A protein surface made mostly of loops poses an awkward chemical problem. Oily side chains lie among charged ones and exposed backbone, and a binder has to cover the greasy parts without stranding polar groups away from water. This site on a DUF302 domain-containing protein from Cyanophyceae was such a surface, and the binder was an antibody Fv.

Target sequence: MILGRLVATVQRVSRYCLEQMVEVLPYYGVPTGEEITLFDPDILIICLPAPEQLYLQTDKPFILWSELEANFKLPIASNPAELAKMLRQTLQDFN

Starting Fv: VH: QVHLVQSGAEVKKPGASVKVSCKASGYTFTNYIMHWVRQAPGQRLEWMGWILTKRGDIRYSQKFQDRVTITRDTSASTAYMELSSLRSEDTAVYYCALDPNVLDSFAMDIWGQGTMVTVSS VL: DIVMTQSPDSLAVSLGERATINCKSSQNLYNIFFLNYDLAWYQQKPGQPPKLLFYWASTRASGVPDRFSGSGSGTDFTLTISSLQAEDVAVYYCHQSLTLPDTFGGGTKVEIK

All structures and shifts in binding described here were computed, not measured. Antibody residues carry a VH or VL label, and unlabelled residues belong to the target. Numbering runs sequentially along each chain. Each design was built on and compared with the baseline, the best design up to that point.

Basically, VH Thr30Leu/VL Phe33Lys/VL Leu100Trp pushed predicted binding sharply downward. VL Phe33, in CDR-L1, had nestled among Leu48, Leu68, Phe72 and Ile76, while VL Leu100 rested against Lys73 and VH Thr30 grazed the surface. A charge in that oily cluster was a plausible culprit, but the variant gave no reliable structure to inspect.

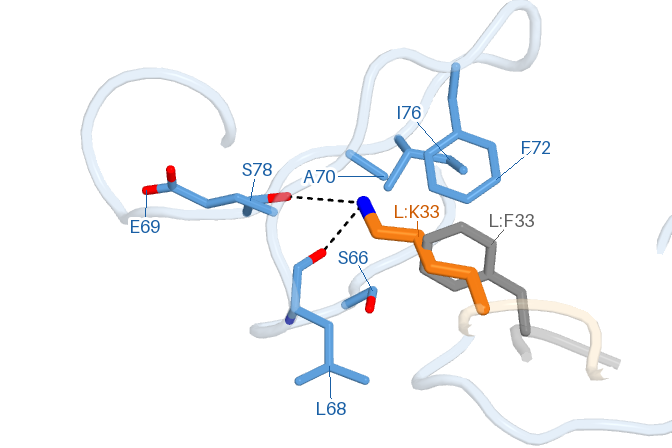
VL Phe33Lys is shown with the old side chain in gray, the new one in orange, and target residues including Leu68, Phe72 and Ile76 in blue. These views use one predicted model apiece and draw its polar contacts as dashes; the text goes by what most predictions agree on, which may be fewer bonds.

The mutant VH Asn31Arg/VH Phe106Tyr was classified as strongly affinity-reducing in the prediction. VH Asn31, in CDR-H1, had hydrogen-bonded to the Lys60 backbone and touched Phe62, and VH Phe106, in CDR-H3, had lain against Phe72 and Lys73. Either larger replacement may have crowded the interface, though no dependable binding mode emerged.

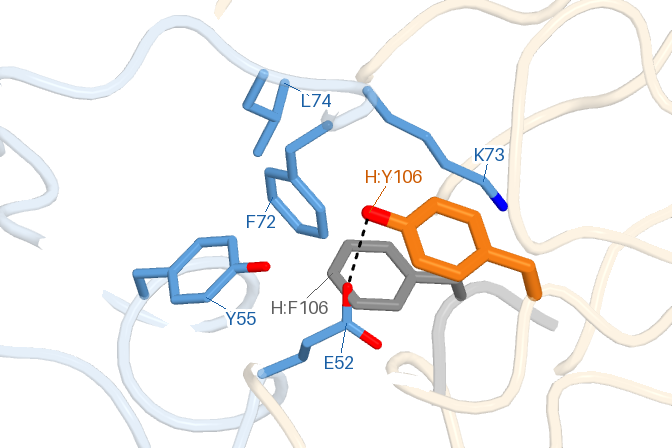
VH Phe106Tyr is shown with target Tyr55, Phe72, Lys73 and Leu74.

I'd call VH Thr30Ser/VH Asp57Glu a predicted winner for binding the target. VH Ser30 hydrogen-bonded to Asp59, which threonine had only brushed, and VH Glu57 in CDR-H2 settled against Pro75. Shedding a methyl group at one position and adding reach at the other probably eased the fit, although VH Leu103 lost touch with Leu64. This became the baseline.

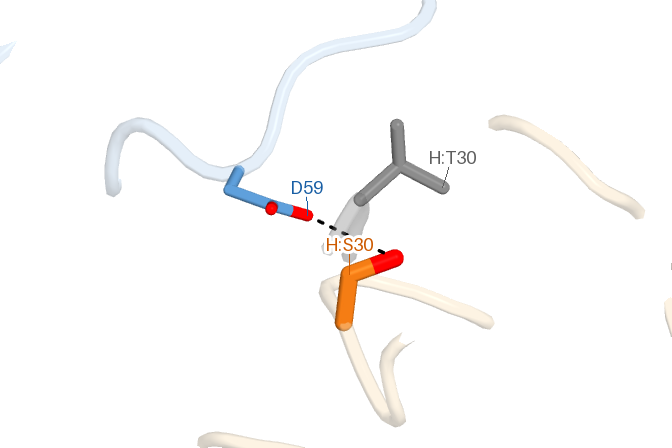
VH Thr30Ser is shown beside target Asp59, with the old binder laid onto the new pose.

Checked in silico, VL Phe34Trp/VL Asp38Pro/VL Tyr55Gln looked like a major downgrade. VL Phe34 had fitted against Leu48, Ala50 and Phe72, whereas VL Asp38 only skimmed Lys73 and the framework residue VL Tyr55 made no lasting contact. The new complex could not be placed with confidence. Tryptophan may have been too bulky, or proline may have bent CDR-L1.

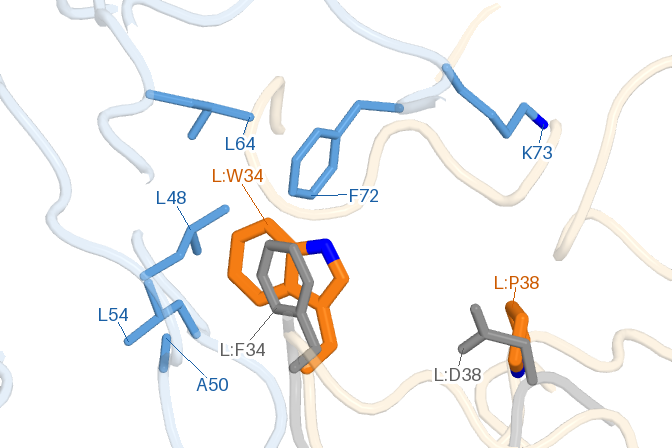
VL Phe34Trp/VL Asp38Pro is shown with target Leu48, Ala50, Phe72 and Lys73.

Note that VH Glu57Leu/VH Asn101Trp/VL Ser97Trp was expected to weaken the complex greatly. In the baseline, VH Glu57 met Pro75, VH Asn101 bonded to the Leu56 backbone, and VL Ser97 used its own backbone to bond with Lys73. Large hydrophobic groups may not have fitted these polar positions, but the resulting structure was too uncertain to tell.

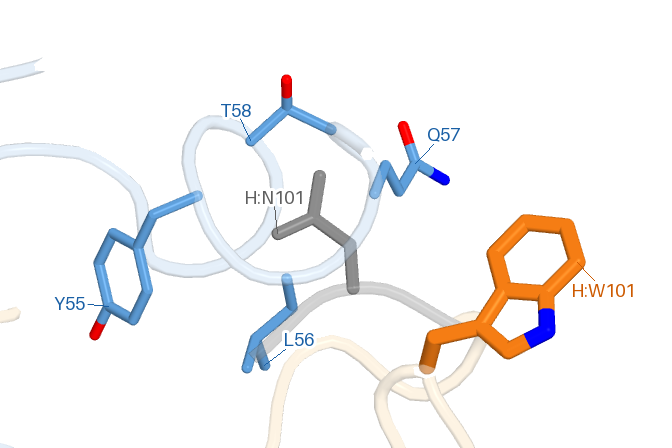
VH Asn101Trp is shown with target Tyr55, Leu56, Gln57 and Thr58.

In short, VH Thr28Tyr/VH Ile33Trp/VL Asn31Leu drove modelled binding far downward. The original residues had made only glancing contact with Asp59, Leu74 and Phe72, respectively, and the variant had no trustworthy pose. Those contacts did not explain so large a loss.

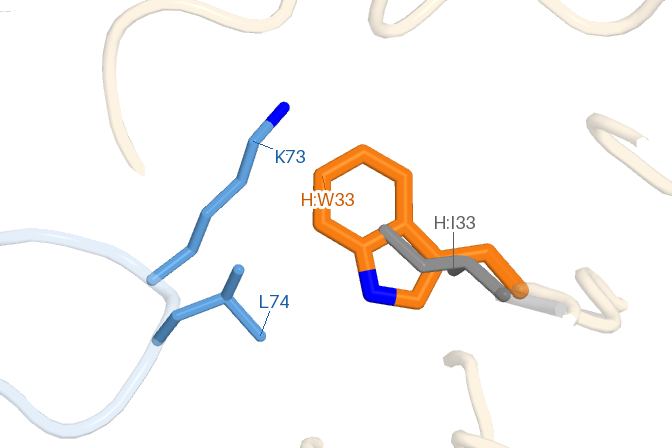
VH Ile33Trp is shown with target Lys73 and Leu74.

For the mutant VH Lys54Gln/VH Ala107Gly/VL Tyr37Asn, the computed classification was affinity-enhancing. VH Gln54 kept lysine's hydrogen bond to the Asp59 backbone but lost its contact with Phe94. The other changed positions had no steady hold on the target before or after. Elsewhere, VH Arg59 and VH Asn101 gained bonds to the backbones of Lys73 and Leu54, respectively, and VH Phe106 met Tyr55, while VH Asn31 let go of Lys60 and Phe62. The benefit may have come from the loops resettling, and all three changes were carried forward.

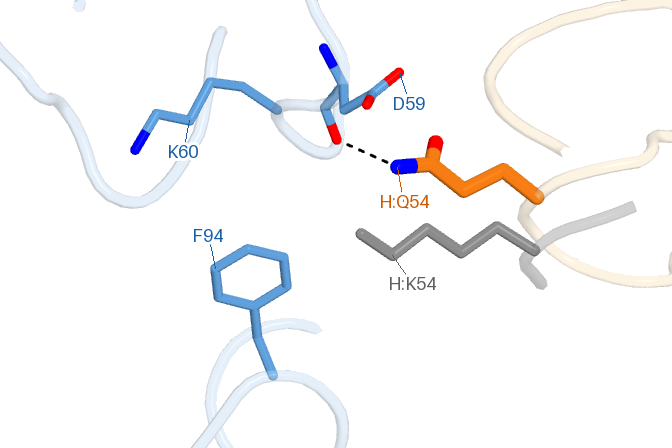
VH Lys54Gln is shown with target Asp59, Lys60 and Phe94.

I'd call VH Leu103Phe/VL Phe34Val a heavy loser for predicted binding. VH Leu103 had reached from CDR-H3 into the patch formed by Ile46, Leu54, Leu56 and Phe62, and VL Phe34 had covered Leu48, Ala50 and Phe72. Both replacements were still hydrophobic, yet no convincing complex formed, suggesting that size and shape mattered at one or both positions.

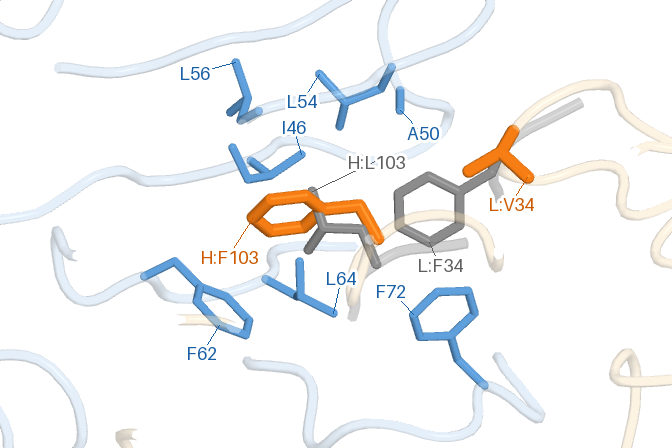
VH Leu103Phe/VL Phe34Val is shown with target Ile46, Ala50, Leu54, Phe62 and Phe72.

Tested computationally, VH Leu52Met/VL Phe33Thr/VL Phe34Asn looked like a severe downgrade. VH Leu52 had hardly reached Leu74, but the neighbouring CDR-L1 rings had both pressed on Leu48 and Phe72. Small polar side chains probably could not replace that coverage, though their own contacts remained unresolved.

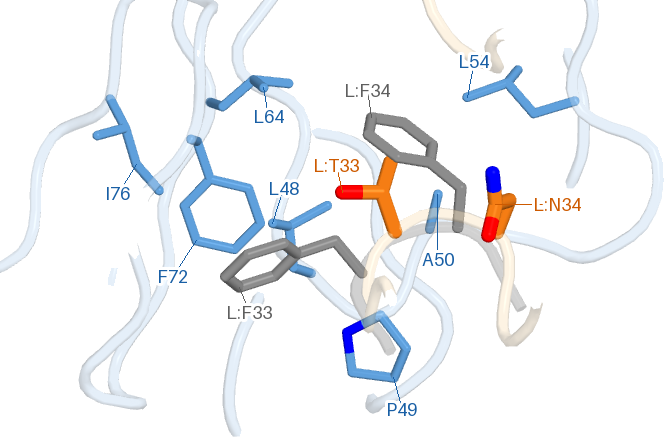
VL Phe33Thr/VL Phe34Asn is shown with target Leu48, Ala50, Phe72 and Ile76.

VH Asn31His/VH Val102Thr/VL Asn36Gln was expected to leave the complex much weaker. VH Asn31 had been bonding to the Thr58 backbone, VH Val102 leaned on Phe62, and VL Asn36 grazed Gln53. Threonine resembles valine in shape but would have brought a hydroxyl to a nonpolar contact. Without a reliable pose, that was only one possible cause.

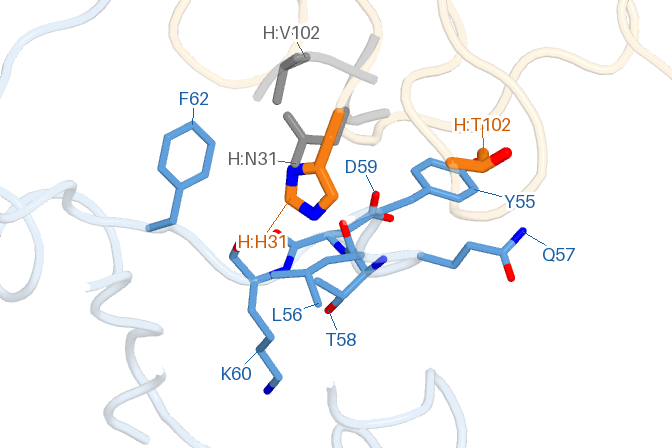
VH Asn31His/VH Val102Thr is laid onto the earlier design's pose, with target Thr58, Asp59, Lys60 and Phe62.

Basically, VL Phe33Tyr/VL Leu100Ile pushed predicted binding upward. VL Tyr33 kept the ring against Leu48 and Phe72, along with the backbone-to-backbone bond to Ala50. It traded its other packing for hydrogen bonds to the backbones of Glu69 and Asn71, so a hydroxyl seemed to suit the polar rim of this patch. VL Ile100 touched Lys73 as leucine had, and VH Phe29 gained contact with Gln57, Thr58 and Asp59. Both changes joined the baseline.

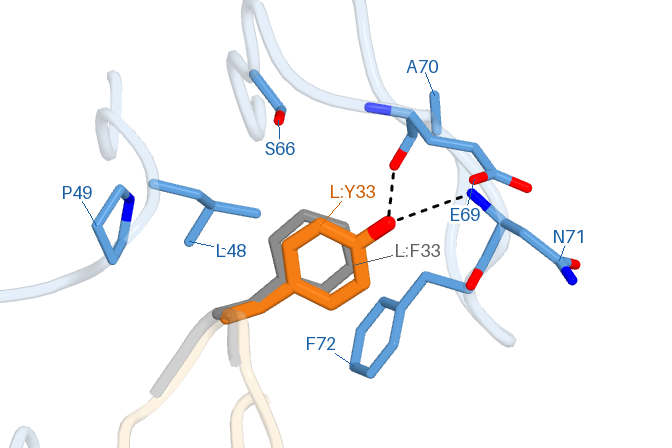
VL Phe33Tyr is shown with target Leu48, Glu69, Asn71 and Phe72.

The mutant VH Leu52Tyr/VH Thr53Arg/VH Asp104Ser was classed as affinity-enhancing by prediction. VH Tyr52 lay against Leu74, where leucine had fallen almost short. VH Arg53 made no stable contact and VH Ser104 only brushed Leu54, while VH Asn31 recovered its contacts with Thr58, Lys60 and Phe62. The broader ring may have filled a gap, but its share could not be separated. All three changes were kept.

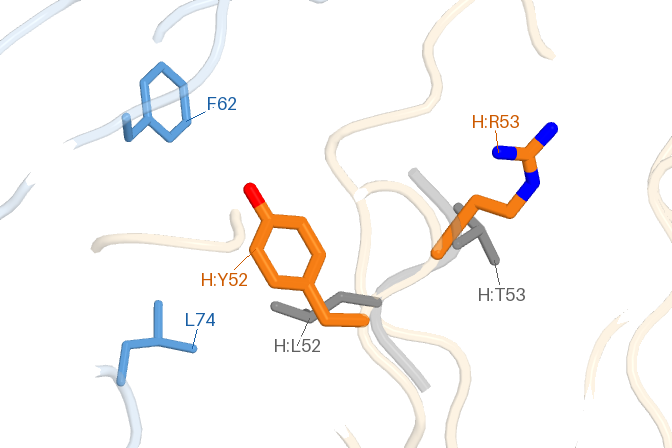
VH Leu52Tyr/VH Thr53Arg is shown with target Phe62 and Leu74.

I'd rate VH Phe29Leu/VH Asn31Ser/VL Tyr33Arg a predicted loser by a wide margin. VH Leu29 kept the same neighbours, but VH Ser31 exchanged asparagine's contacts with Thr58, Lys60 and Phe62 for a bond from its own backbone to Asp59. VL Arg33 stayed against Leu48 and Phe72 but lost the Glu69 bond, and VH Arg55 came away from Thr90 and Phe94. These losses probably added up.

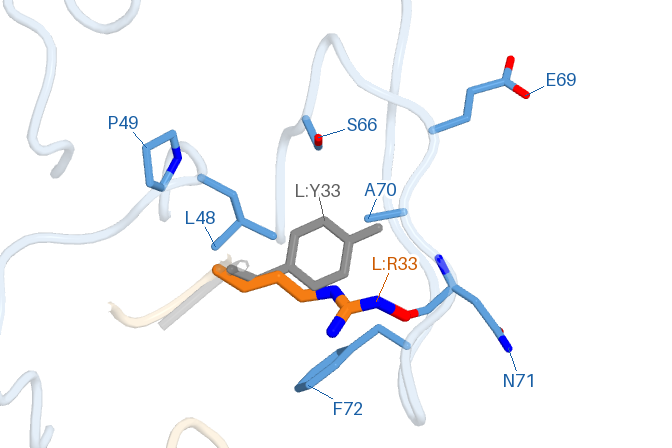
VL Tyr33Arg is shown with target Leu48, Glu69, Asn71 and Phe72.

Checked in silico, VH Glu57Asp/VL Tyr33Asn looked like a downgrade. The shorter VH Asp57 touched Leu74 instead of Pro75. VL Asn33 still bonded to Ala50 and Asn71 but gave up Phe72 and Glu69, suggesting that a small amide could do only part of tyrosine's job.

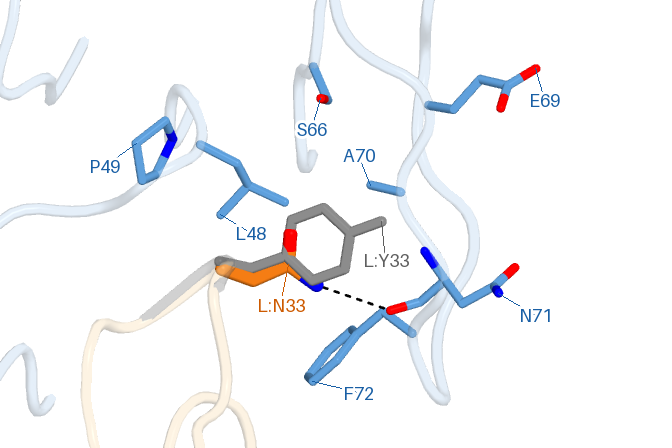
VL Tyr33Asn is shown with target Leu48, Glu69, Asn71 and Phe72.

Note that VH Tyr27Phe/VH Arg59Lys was expected to weaken the complex. VH Phe27 lost a faint contact with Tyr55, and VH Lys59 failed to keep arginine's hydrogen bond to the Lys73 backbone. Since the charge was preserved, the reach and geometry of arginine's guanidinium group may have mattered. VH Arg55 gained a salt bridge to Asp93 but lost its bond to Thr90.

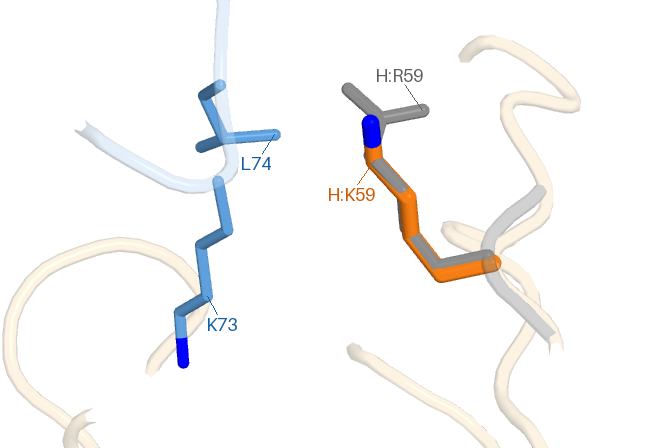
VH Arg59Lys is shown with target Lys73 and Leu74.

Put simply, VH Gln54Asn/VL Tyr33Asn moved computed binding downward. In the baseline, VH Gln54 bonded to the Asp59 backbone and by now also touched Phe94. Asparagine, one carbon shorter, merely grazed Asp59. VL Asn33 again lost Phe72 and Glu69, so insufficient reach could have hurt on either chain.

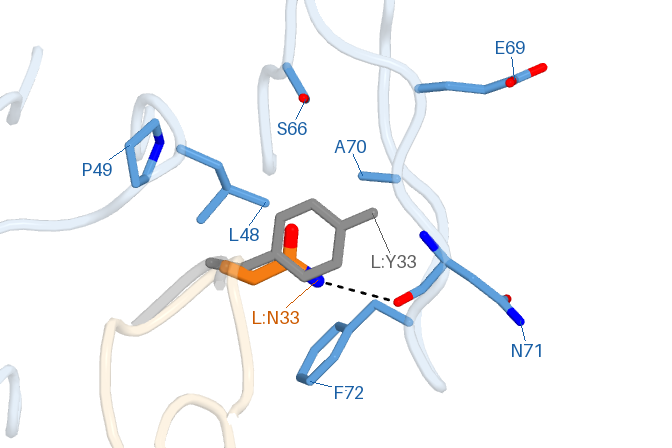
VL Tyr33Asn is shown among target Leu48, Pro49, Glu69, Asn71 and Phe72.

The mutant VH Phe29Asn/VH Gln54Val was predicted to be strongly affinity-reducing. VH Asn29 only skimmed the stretch from Gln57 to Asp59 that the ring had covered, and VH Val54 made no lasting contact. VH Ser30 also lost a bond to Asp59, and VH Asn31 released Lys60 and Phe62, as though the grip on this whole target loop had loosened.

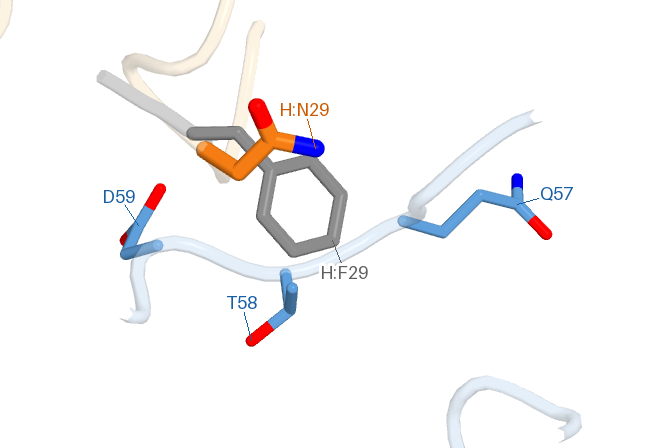
VH Phe29Asn is shown with target Gln57, Thr58 and Asp59.

The best design overall combined VH Thr30Ser/Leu52Tyr/Thr53Arg/Lys54Gln/Asp57Glu/Asp104Ser/Ala107Gly with VL Phe33Tyr/Tyr37Asn/Leu100Ile. It was predicted to bind far better than the starting Fv, with a confidently modelled interface.

Final Fv: VH: QVHLVQSGAEVKKPGASVKVSCKASGYTFSNYIMHWVRQAPGQRLEWMGWIYRQRGEIRYSQKFQDRVTITRDTSASTAYMELSSLRSEDTAVYYCALDPNVLSSFGMDIWGQGTMVTVSS VL: DIVMTQSPDSLAVSLGERATINCKSSQNLYNIYFLNNDLAWYQQKPGQPPKLLFYWASTRASGVPDRFSGSGSGTDFTLTISSLQAEDVAVYYCHQSLTIPDTFGGGTKVEIK

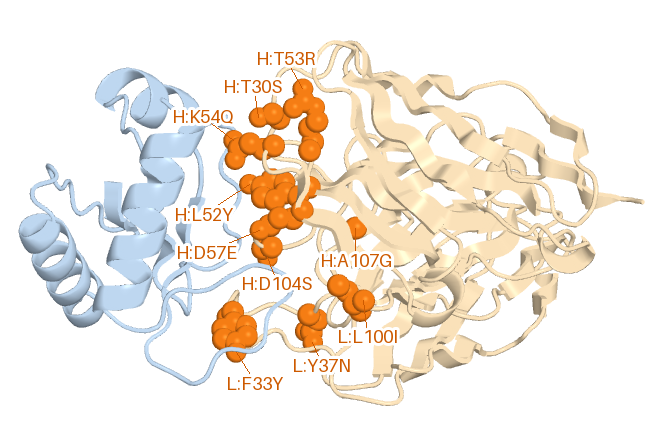
The whole final complex is shown with the target in pale blue, the binder in pale orange, and side chains that differ from the start as orange spheres.

The predictions favored a binder that fitted the target's hydrophobic patches closely and hydrogen-bonded to the backbone around them. That meant aromatic rings at VL positions 33 and 34 over Leu48 and Phe72, with VL Tyr33 also reaching Glu69 and Asn71. It meant VH Leu103 against Ile46, Leu54 and Phe62, VH Tyr52 on Leu74, and a sizeable nonpolar side chain at VH position 29. Among polar residues, length seemed important: short VH Ser30 and VH Asn31 and longer VH Gln54 held the loop around Asp59, while VH Arg55 reached Phe62 and Thr90, VH Glu57 reached Pro75, and VH Arg59 reached Lys73.

The predictions disfavored designs that put small or charged residues in place of the CDR-L1 rings, shortened VH Gln54 or VH Arg59, replaced VH Asn31, or introduced tryptophan at the interface. Because the changes came in groups, these preferences were firmer for the combinations than for any single residue.